# Nanobody design against a LysR-family transcriptional regulator

The target is a LysR-family transcriptional regulator from *Thomasclavelia*, possibly a single domain of it.

Target sequence: MNIRNLEYFIKVVDTNSFTKAAEELFISQSAISQQIKALEDELCFPLMIRNRKGFELTQAGKYLYIEGKNIIANIKEIENHATCISKNNNKELKKPLEYLALNILK

Starting nanobody, numbered sequentially along the chain: QVQLQESGGGLVQAGGSLRLSCAASGTTAGINSMGWYRQAPGKERELVAGIIGPNDTFYADSVKSRFTISRDNAKNTVYLQMNSLKPEDTAVYYCAAYDTGPSYRSYWGQGTQVTVSS

A model of the two together, with the target as the first chain:
């Protein structure tokens, strides 16, 4: 599963709009739609059903949205911590929880 | 920062009901989805029910039709009504809330024990 395409899917759900998600991600609406379709094709099942008023999530789409947010949060937390370790090479490090809290609050 | 406070757990006989509550406080404006997880001893934590926005609900197959998640947006509170409880529902139940911002923050409660006796 491509993490970028998962983030695009999550953004569409969070904004309830392909157009607004595209604006916030600084890409075209057609690009975000294609990336979500590619994710669905890789998974071999739909995450959303388009209709005249927008879209509705499938049950799999709801599951992936909720659990996908949890996974991406963990990935970003790991990246932040690794960045802090790299910048503070051989310096006295704060406790992991304090360090994580400082990065999370930003 | 968001703080979650769970309540409503306890001991109940099989076939009985419990209602869990999860109240969110702090900077809650960016919270679009909340969910209930459970973890039984020796098992991995699993998503039991979730709510996205005002009305989009998800249920694990093992609890479908027995559990109902609902949201009171005025109080920033999510409820889990658990009916027809079975011994296999015994677990620690955790509330989680998820940020819509680019930070992808998740927030977790401390957990509440639900024990279903036969």

All structures here are models, and every effect on binding is predicted from their interfaces rather than measured.

## 1. Positions 56 and 105

Asp56→Ile + Arg105→Lys is predicted to be neutral, so the starting design remains the current lead. In CDR2, isoleucine rests against target Lys62 as aspartate did, which suggests that the negative charge contributes little here. Position 105, in CDR3, makes no lasting contact with either side chain.

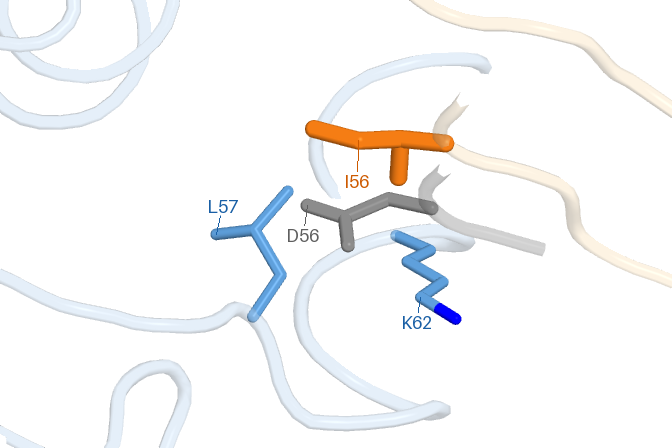
Asp56→Ile beside target Leu57 and Lys62, with the old side chain gray, the new one orange and target residues blue. In every panel, a dashed line is a polar contact in that particular model; a bond that most other predictions lack is treated as absent in the text.

## 2. Positions 98 and 99

Tyr98→Met + Asp99→Ser, both in CDR3, ranks level with the current lead and is not kept. Methionine retains tyrosine's contacts with target Ile66 and Lys69 but loses Asn70, which instead forms a hydrogen bond with binder Ser106. Position 99 bonds to target Lys69 through the backbone, an interaction that survives the change of side chain.

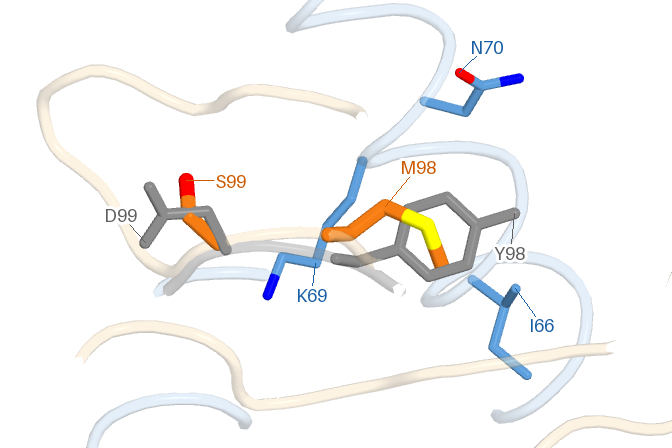
Tyr98→Met + Asp99→Ser with target Ile66, Lys69 and Asn70.

## 3. Positions 32 and 58

Asn32→Gly + Phe58→Met is predicted to be deleterious and is dropped. Glycine removes the CDR1 hydrogen bond to target Tyr65, while methionine in CDR2 still lies against target Lys62 and Tyr63 and adds Ile66. The missing bond is a plausible cause, although loss of the aromatic ring may also matter.

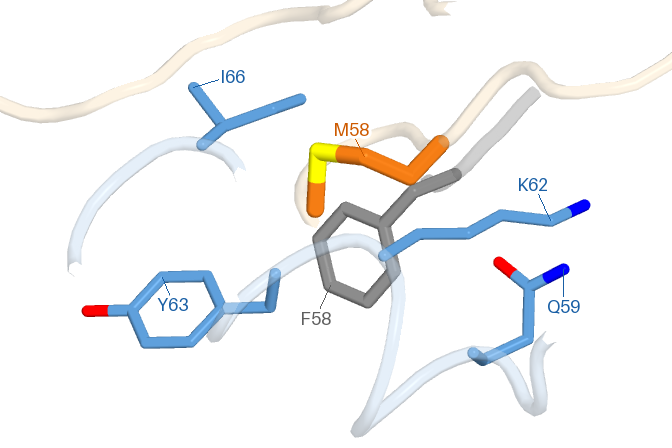
Phe58→Met among target Gln59, Lys62, Tyr63 and Ile66.

## 4. Positions 29 and 105

With Ala29→Ser + Arg105→Lys, the prediction is essentially unchanged, and the current lead stands. Neither the CDR1 nor the CDR3 position engages the target consistently before or after, which probably explains why these conservative mutations are tolerated.

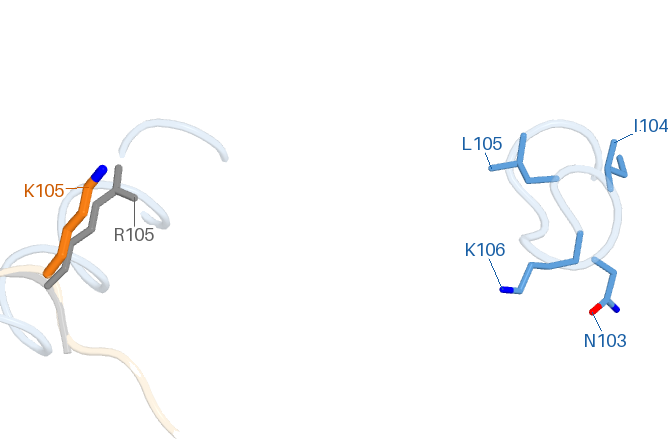
Arg105→Lys with target Asn103, Ile104, Leu105 and Lys106.

## 5. Positions 58 and 105

Phe58→Ile + Arg105→Leu comes out even in the prediction and is not adopted. Isoleucine preserves the contacts with target Lys62 and Tyr63, so an aromatic ring appears unnecessary for them, and Leu105 stays out of the interface. Binder Tyr37 and Tyr98 gain hydrogen bonds to target Asn70, while binder Leu47 loses touch with target Glu67.

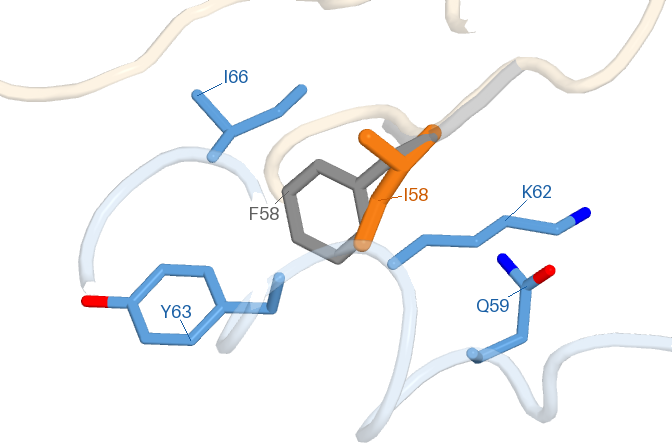
Phe58→Ile beside target Gln59, Lys62, Tyr63 and Ile66.

## 6. Positions 56 and 100

Asp56→Lys + Thr100→Ser ranks far worse and is discarded. The variant cannot be placed reliably on the target, so its contacts are unknown. Asp56 lay against target Lys62, where another lysine could be repelled, and Thr100 against target Asp14. Since isoleucine at 56 was tolerated in step 1, adding positive charge is more suspect than removing negative charge.

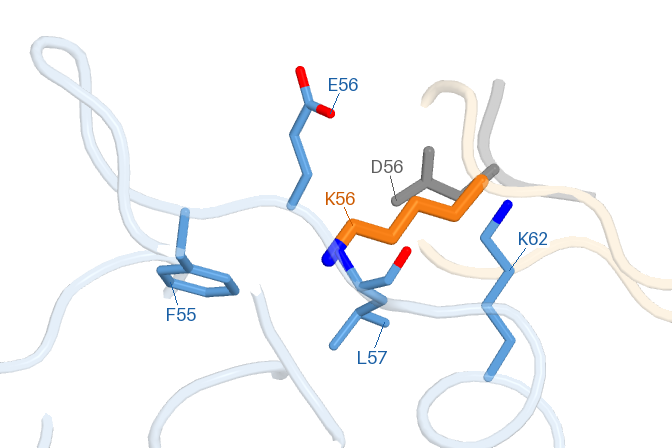
Asp56→Lys, overlaid on the earlier design's pose, near target Phe55, Glu56, Leu57 and Lys62.

## 7. Positions 32 and 102

Asn32→Thr + Pro102→Phe is predicted to bind worse, leaving the current lead in place. Threonine loses the hydrogen bond to target Tyr65 and only grazes Lys69, while phenylalanine gives up proline's marginal contact with target Lys76. The binder gains contacts around target Gln59, but its residues 56, 99 and 100 lose theirs. As in step 3, losing Asn32 may be costly, though removing proline could also loosen CDR3.

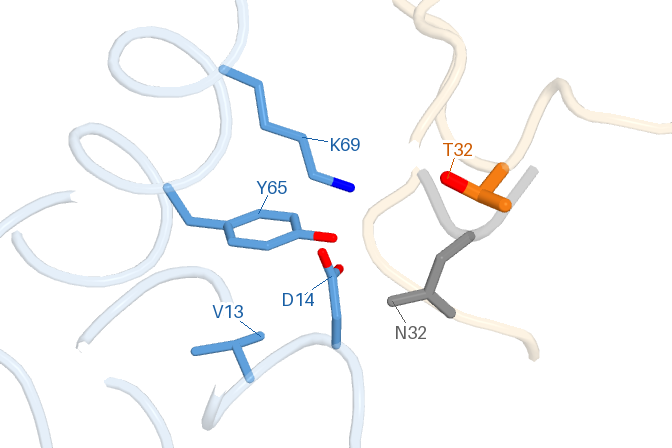
Asn32→Thr with target Val13, Asp14, Tyr65 and Lys69.

## 8. Positions 52 and 99

Ile52→Phe + Asp99→Glu is predicted to be beneficial and becomes the current lead. In CDR2, phenylalanine keeps isoleucine's contacts with target Lys62, Tyr65 and Ile66 and extends to Val13 and Leu57. Fuller coverage of this largely nonpolar patch is the likeliest explanation, since Glu99 simply preserves the backbone bond to target Lys69.

The polar contacts also rearrange. Binder Asn32 switches from target Tyr65 to Lys69, binder Ser33 joins it there, and binder Thr100 now hydrogen-bonds to target Asp14.

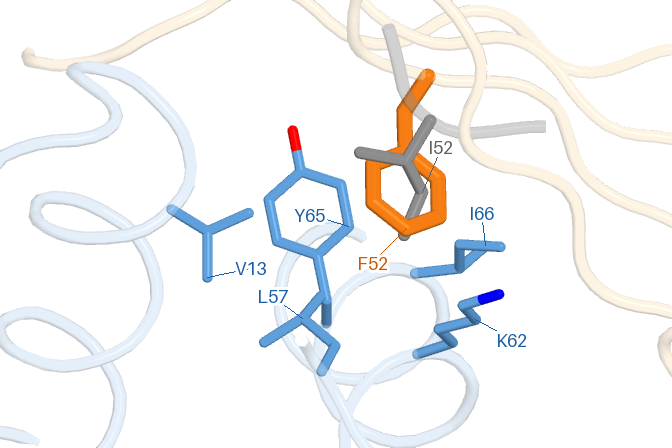
Ile52→Phe among target Val13, Leu57, Lys62, Tyr65 and Ile66.

## 9. Positions 58 and 106

Phe58→Trp + Ser106→Arg comes out ahead in the prediction, and both mutations are carried forward. Tryptophan retains target Lys62 and Tyr63 and reaches Gln59, hydrogen-bonding to its backbone as phenylalanine's ring cannot. In CDR3, Ser106 only brushed target Asn70 and Ala73. The longer arginine lies across Ala73, hydrogen-bonds to Asn70 and Asn74, and forms a salt bridge with Glu77. Both mutations add plausible attractions, and their shares cannot be separated.

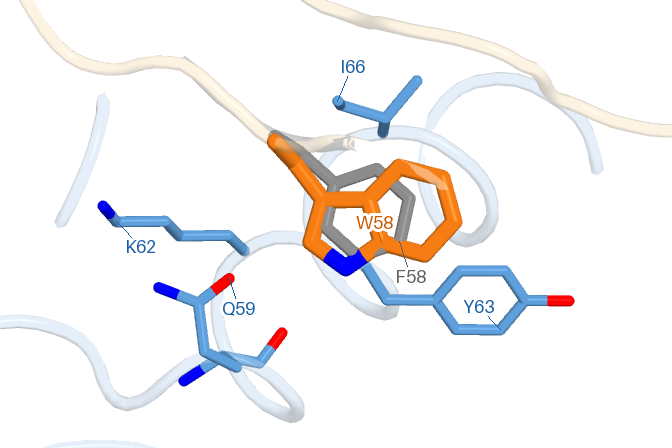
Phe58→Trp with target Gln59, Lys62, Tyr63 and Ile66.

## 10. Positions 33, 52, 99 and 102

Ser33→Lys + Phe52→Tyr + Glu99→Asp + Pro102→Ala is predicted to be strongly deleterious and is rejected. No dependable binding mode emerges. Lysine replaces a hydrogen-bond partner of target Lys69 with a like charge, and tyrosine brings a hydroxyl to the nonpolar patch, so either could be responsible. Positions 99 and 102 used backbone bonds, to target Lys69 and Lys76, making their side chains less obvious suspects.

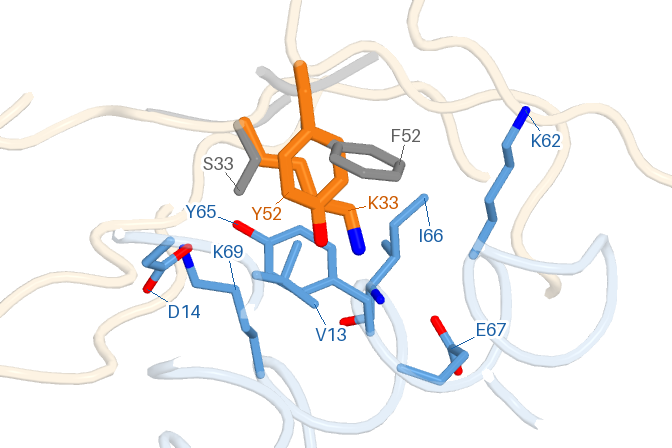
Phe52→Tyr + Ser33→Lys, overlaid on the earlier design's pose, near target Val13, Asp14, Lys62, Tyr65, Ile66 and Lys69.

## 11. Positions 50, 52, 104 and 106

Gly50→Asp + Phe52→Ile + Tyr104→Val + Arg106→Lys falls far behind in the prediction and is not retained. Its placement is uncertain, so only the former contacts offer clues. Aspartate introduces charge beside target Ile66, and isoleucine undoes the enlargement at 52. Valine is probably too short to span target Ile10, Ile72 and Lys76 as Tyr104 did, while lysine offers fewer hydrogen-bond donors than Arg106.

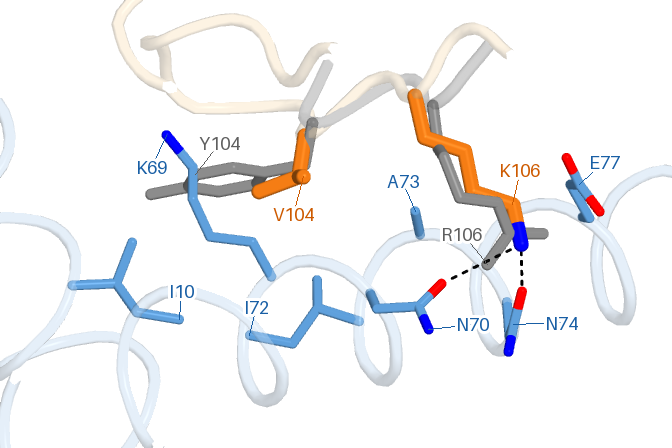
Arg106→Lys + Tyr104→Val with target Ile10, Lys69, Asn70, Ile72, Ala73, Asn74 and Glu77.

## 12. Positions 50 and 100

Gly50→Val + Thr100→Ile ranks worse, and the current lead is unchanged. Marginal contacts become closer ones, valine with target Ile66 and isoleucine with target Asp14. However, binder Phe52 loses Ile66, suggesting that valine competes for the same surface. A nonpolar side chain is also a poor partner for aspartate, so the added contact need not help.

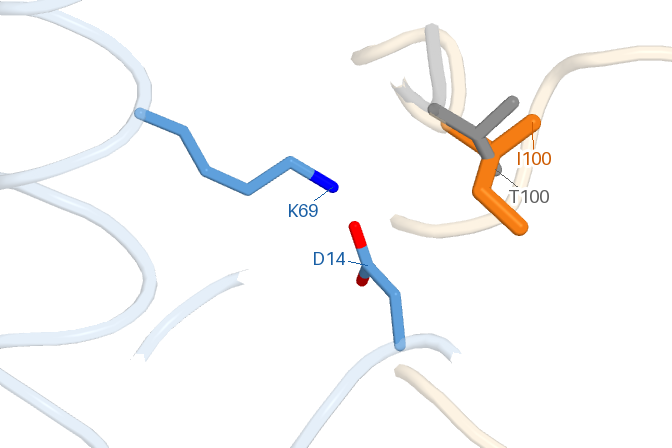
Thr100→Ile beside target Asp14 and Lys69.

## 13. Positions 33, 98, 101 and 104

Ser33→Ala + Tyr98→Val + Gly101→Ile + Tyr104→His is predicted to bind much worse and is set aside. The modelled complex is too uncertain to interpret. Alanine removes the hydroxyl available to target Lys69, and isoleucine adds bulk near target Lys11 and Asp14. Two tyrosines also shrink, one that covered target Lys69 and Asn70 and another that covered Ile10, Ile72 and Lys76. Any of these changes could contribute.

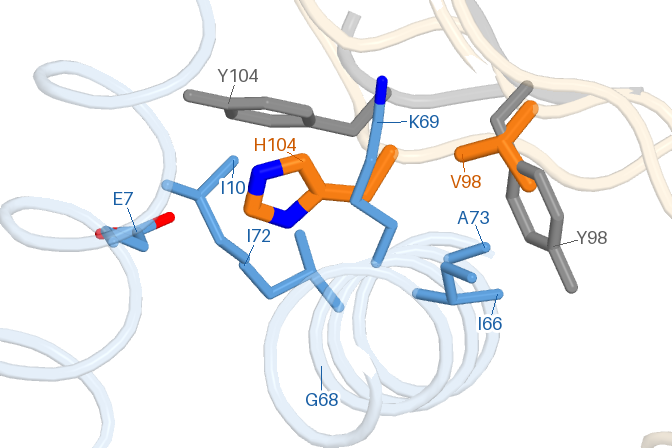
Tyr104→His + Tyr98→Val, overlaid on the earlier design's pose, near target Glu7, Ile10, Ile66, Lys69, Ile72 and Ala73.

## 14. Positions 52 and 102

For Phe52→His + Pro102→Ile, the predicted effect is severely deleterious, and neither mutation is kept. The binder finds no well-defined position. Histidine is smaller and more polar than phenylalanine and may suit target Val13, Leu57 and Ile66 poorly. Replacing proline could also disturb the CDR3 backbone that bonded to target Lys76.

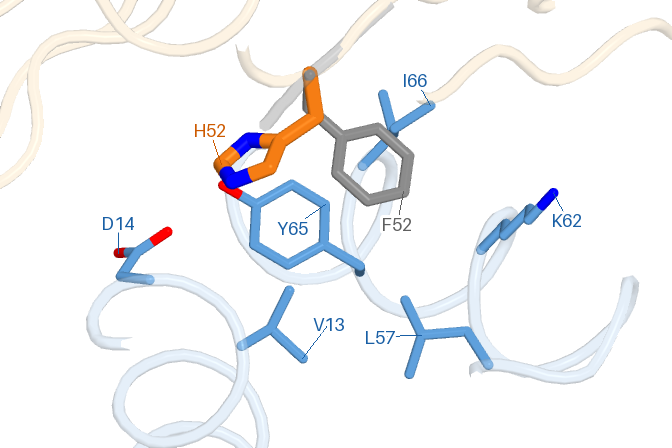
Phe52→His, overlaid on the earlier design's pose, among target Val13, Asp14, Leu57, Lys62, Tyr65 and Ile66.

## 15. Positions 98, 100, 103 and 105

Tyr98→Phe + Thr100→Gly + Ser103→His + Arg105→Tyr ranks better and takes over as the current lead. The contacts do little to explain this. Phe98 meets target Lys69 and Asn70 as before, positions 100 and 103 remain peripheral, and Tyr105 has no persistent partner. Binder Tyr104 newly reaches target Glu7, which may reflect a subtle adjustment of CDR3.

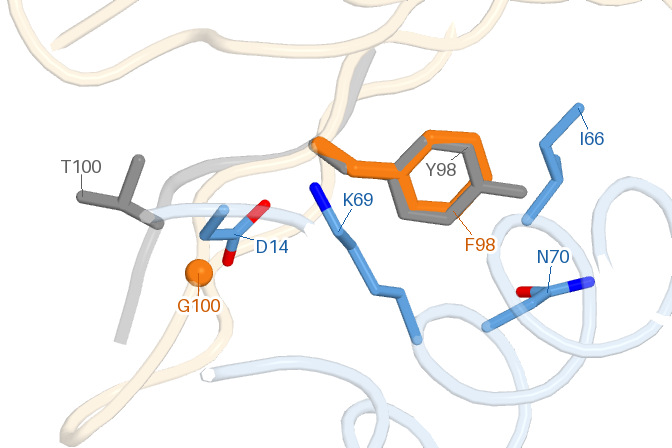
Tyr98→Phe + Thr100→Gly with target Asp14, Ile66, Lys69 and Asn70.

## 16. Positions 52, 56, 58 and 100

Phe52→Ile + Asp56→Ile + Trp58→Phe + Gly100→Thr comes out behind in the prediction and is not carried forward. Position 52 loses target Val13 and Leu57, and position 58 loses target Gln59, including the hydrogen bond. Closer contact of Ile56 with target Lys62 and of Thr100 with target Asp14 apparently fails to compensate. This supports the value of the larger CDR2 rings without isolating either.

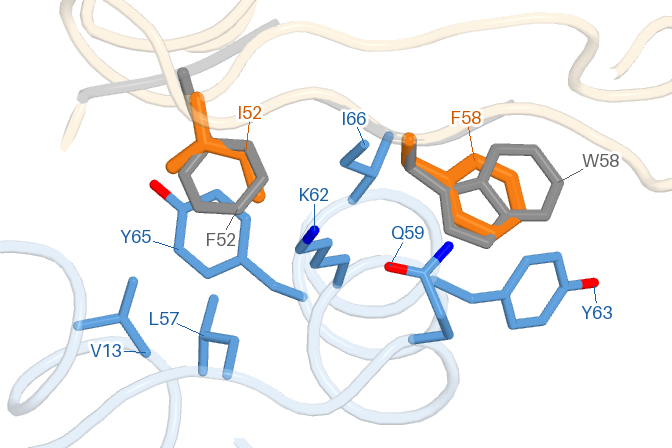
Phe52→Ile + Trp58→Phe with target Val13, Leu57, Gln59, Lys62, Tyr63, Tyr65 and Ile66.

## 17. Positions 33 and 52

Ser33→Asn + Phe52→Tyr is predicted to bind worse, so the current lead holds. Asparagine trades serine's hydrogen bond to target Lys69 for contact with Tyr65, and binder Tyr104 also loses Lys69. Tyr52 touches the same residues as phenylalanine. The visible losses therefore center on Lys69, although burying the new hydroxyl could carry its own cost.

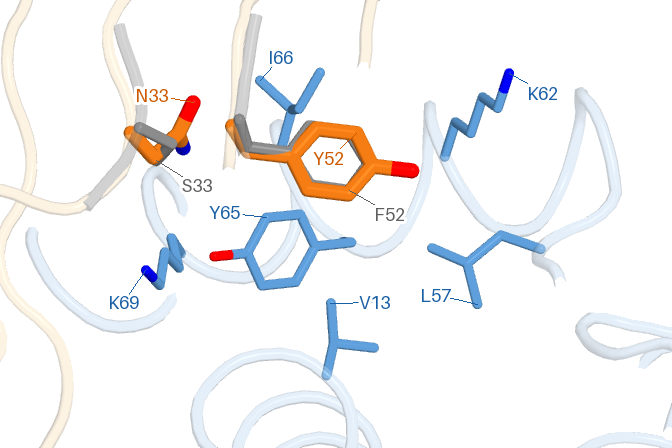
Phe52→Tyr + Ser33→Asn with target Val13, Leu57, Lys62, Tyr65, Ile66 and Lys69.

## 18. Positions 52 and 104

Phe52→Leu + Tyr104→Lys ranks worse and is not adopted. Leucine, like isoleucine, misses target Val13 and Leu57. Lys104 keeps only Ile72 of tyrosine's target partners and brings its positive charge close to target Lys11. A new salt bridge between binder Asp56 and target Lys62 seems insufficient to offset these changes.

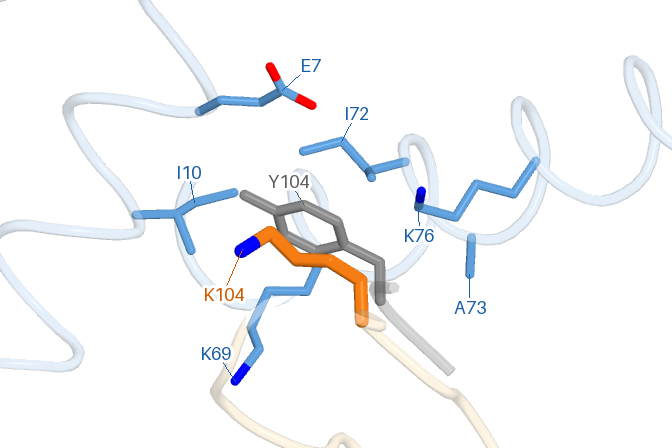
Tyr104→Lys beside target Glu7, Ile10, Lys69, Ile72, Ala73 and Lys76.

## What the predictions favor

The best design overall comes from step 15 and includes the mutations of steps 8 and 9. It ranks far better than the starting nanobody, and its interface is modelled with confidence.

Final sequence: QVQLQESGGGLVQAGGSLRLSCAASGTTAGINSMGWYRQAPGKERELVAGIFGPNDTWYADSVKSRFTISRDNAKNTVYLQMNSLKPEDTAVYYCAAFEGGPHYYRYWGQGTQVTVSS

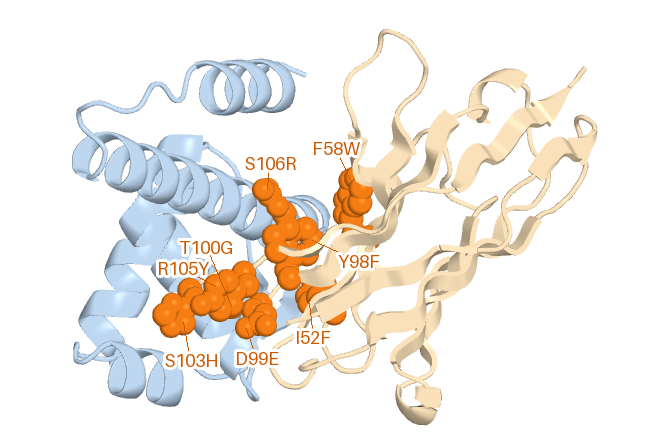
The final complex, with the target pale blue, the binder pale orange and side chains that differ from the start as orange spheres.

The predictions favor large aromatic side chains on the binder: Phe52 over the target patch of Val13, Leu57, Tyr65 and Ile66, Trp58 beside target Gln59, Lys62 and Tyr63, and Tyr104 across target Ile10 and Ile72. Binder Phe98 adds contact with target Lys69 and Asn70.

The favored polar partners are Asn32 and Ser33 for target Lys69, and Arg106 for target Asn70, Asn74 and Glu77. Framework Tyr37 and Leu47, never mutated, complete the interface around target Tyr63, Ile66 and Glu67. Position 105 tolerates varied side chains.

Although no mutation was tested alone, the predictions argue against smaller or more polar residues at 52 and 104, larger ones at 50, and replacement of Asn32, Ser33 or Pro102. They also disfavor lysine at 33, 56 or 104, where it would lie near the target's own lysines.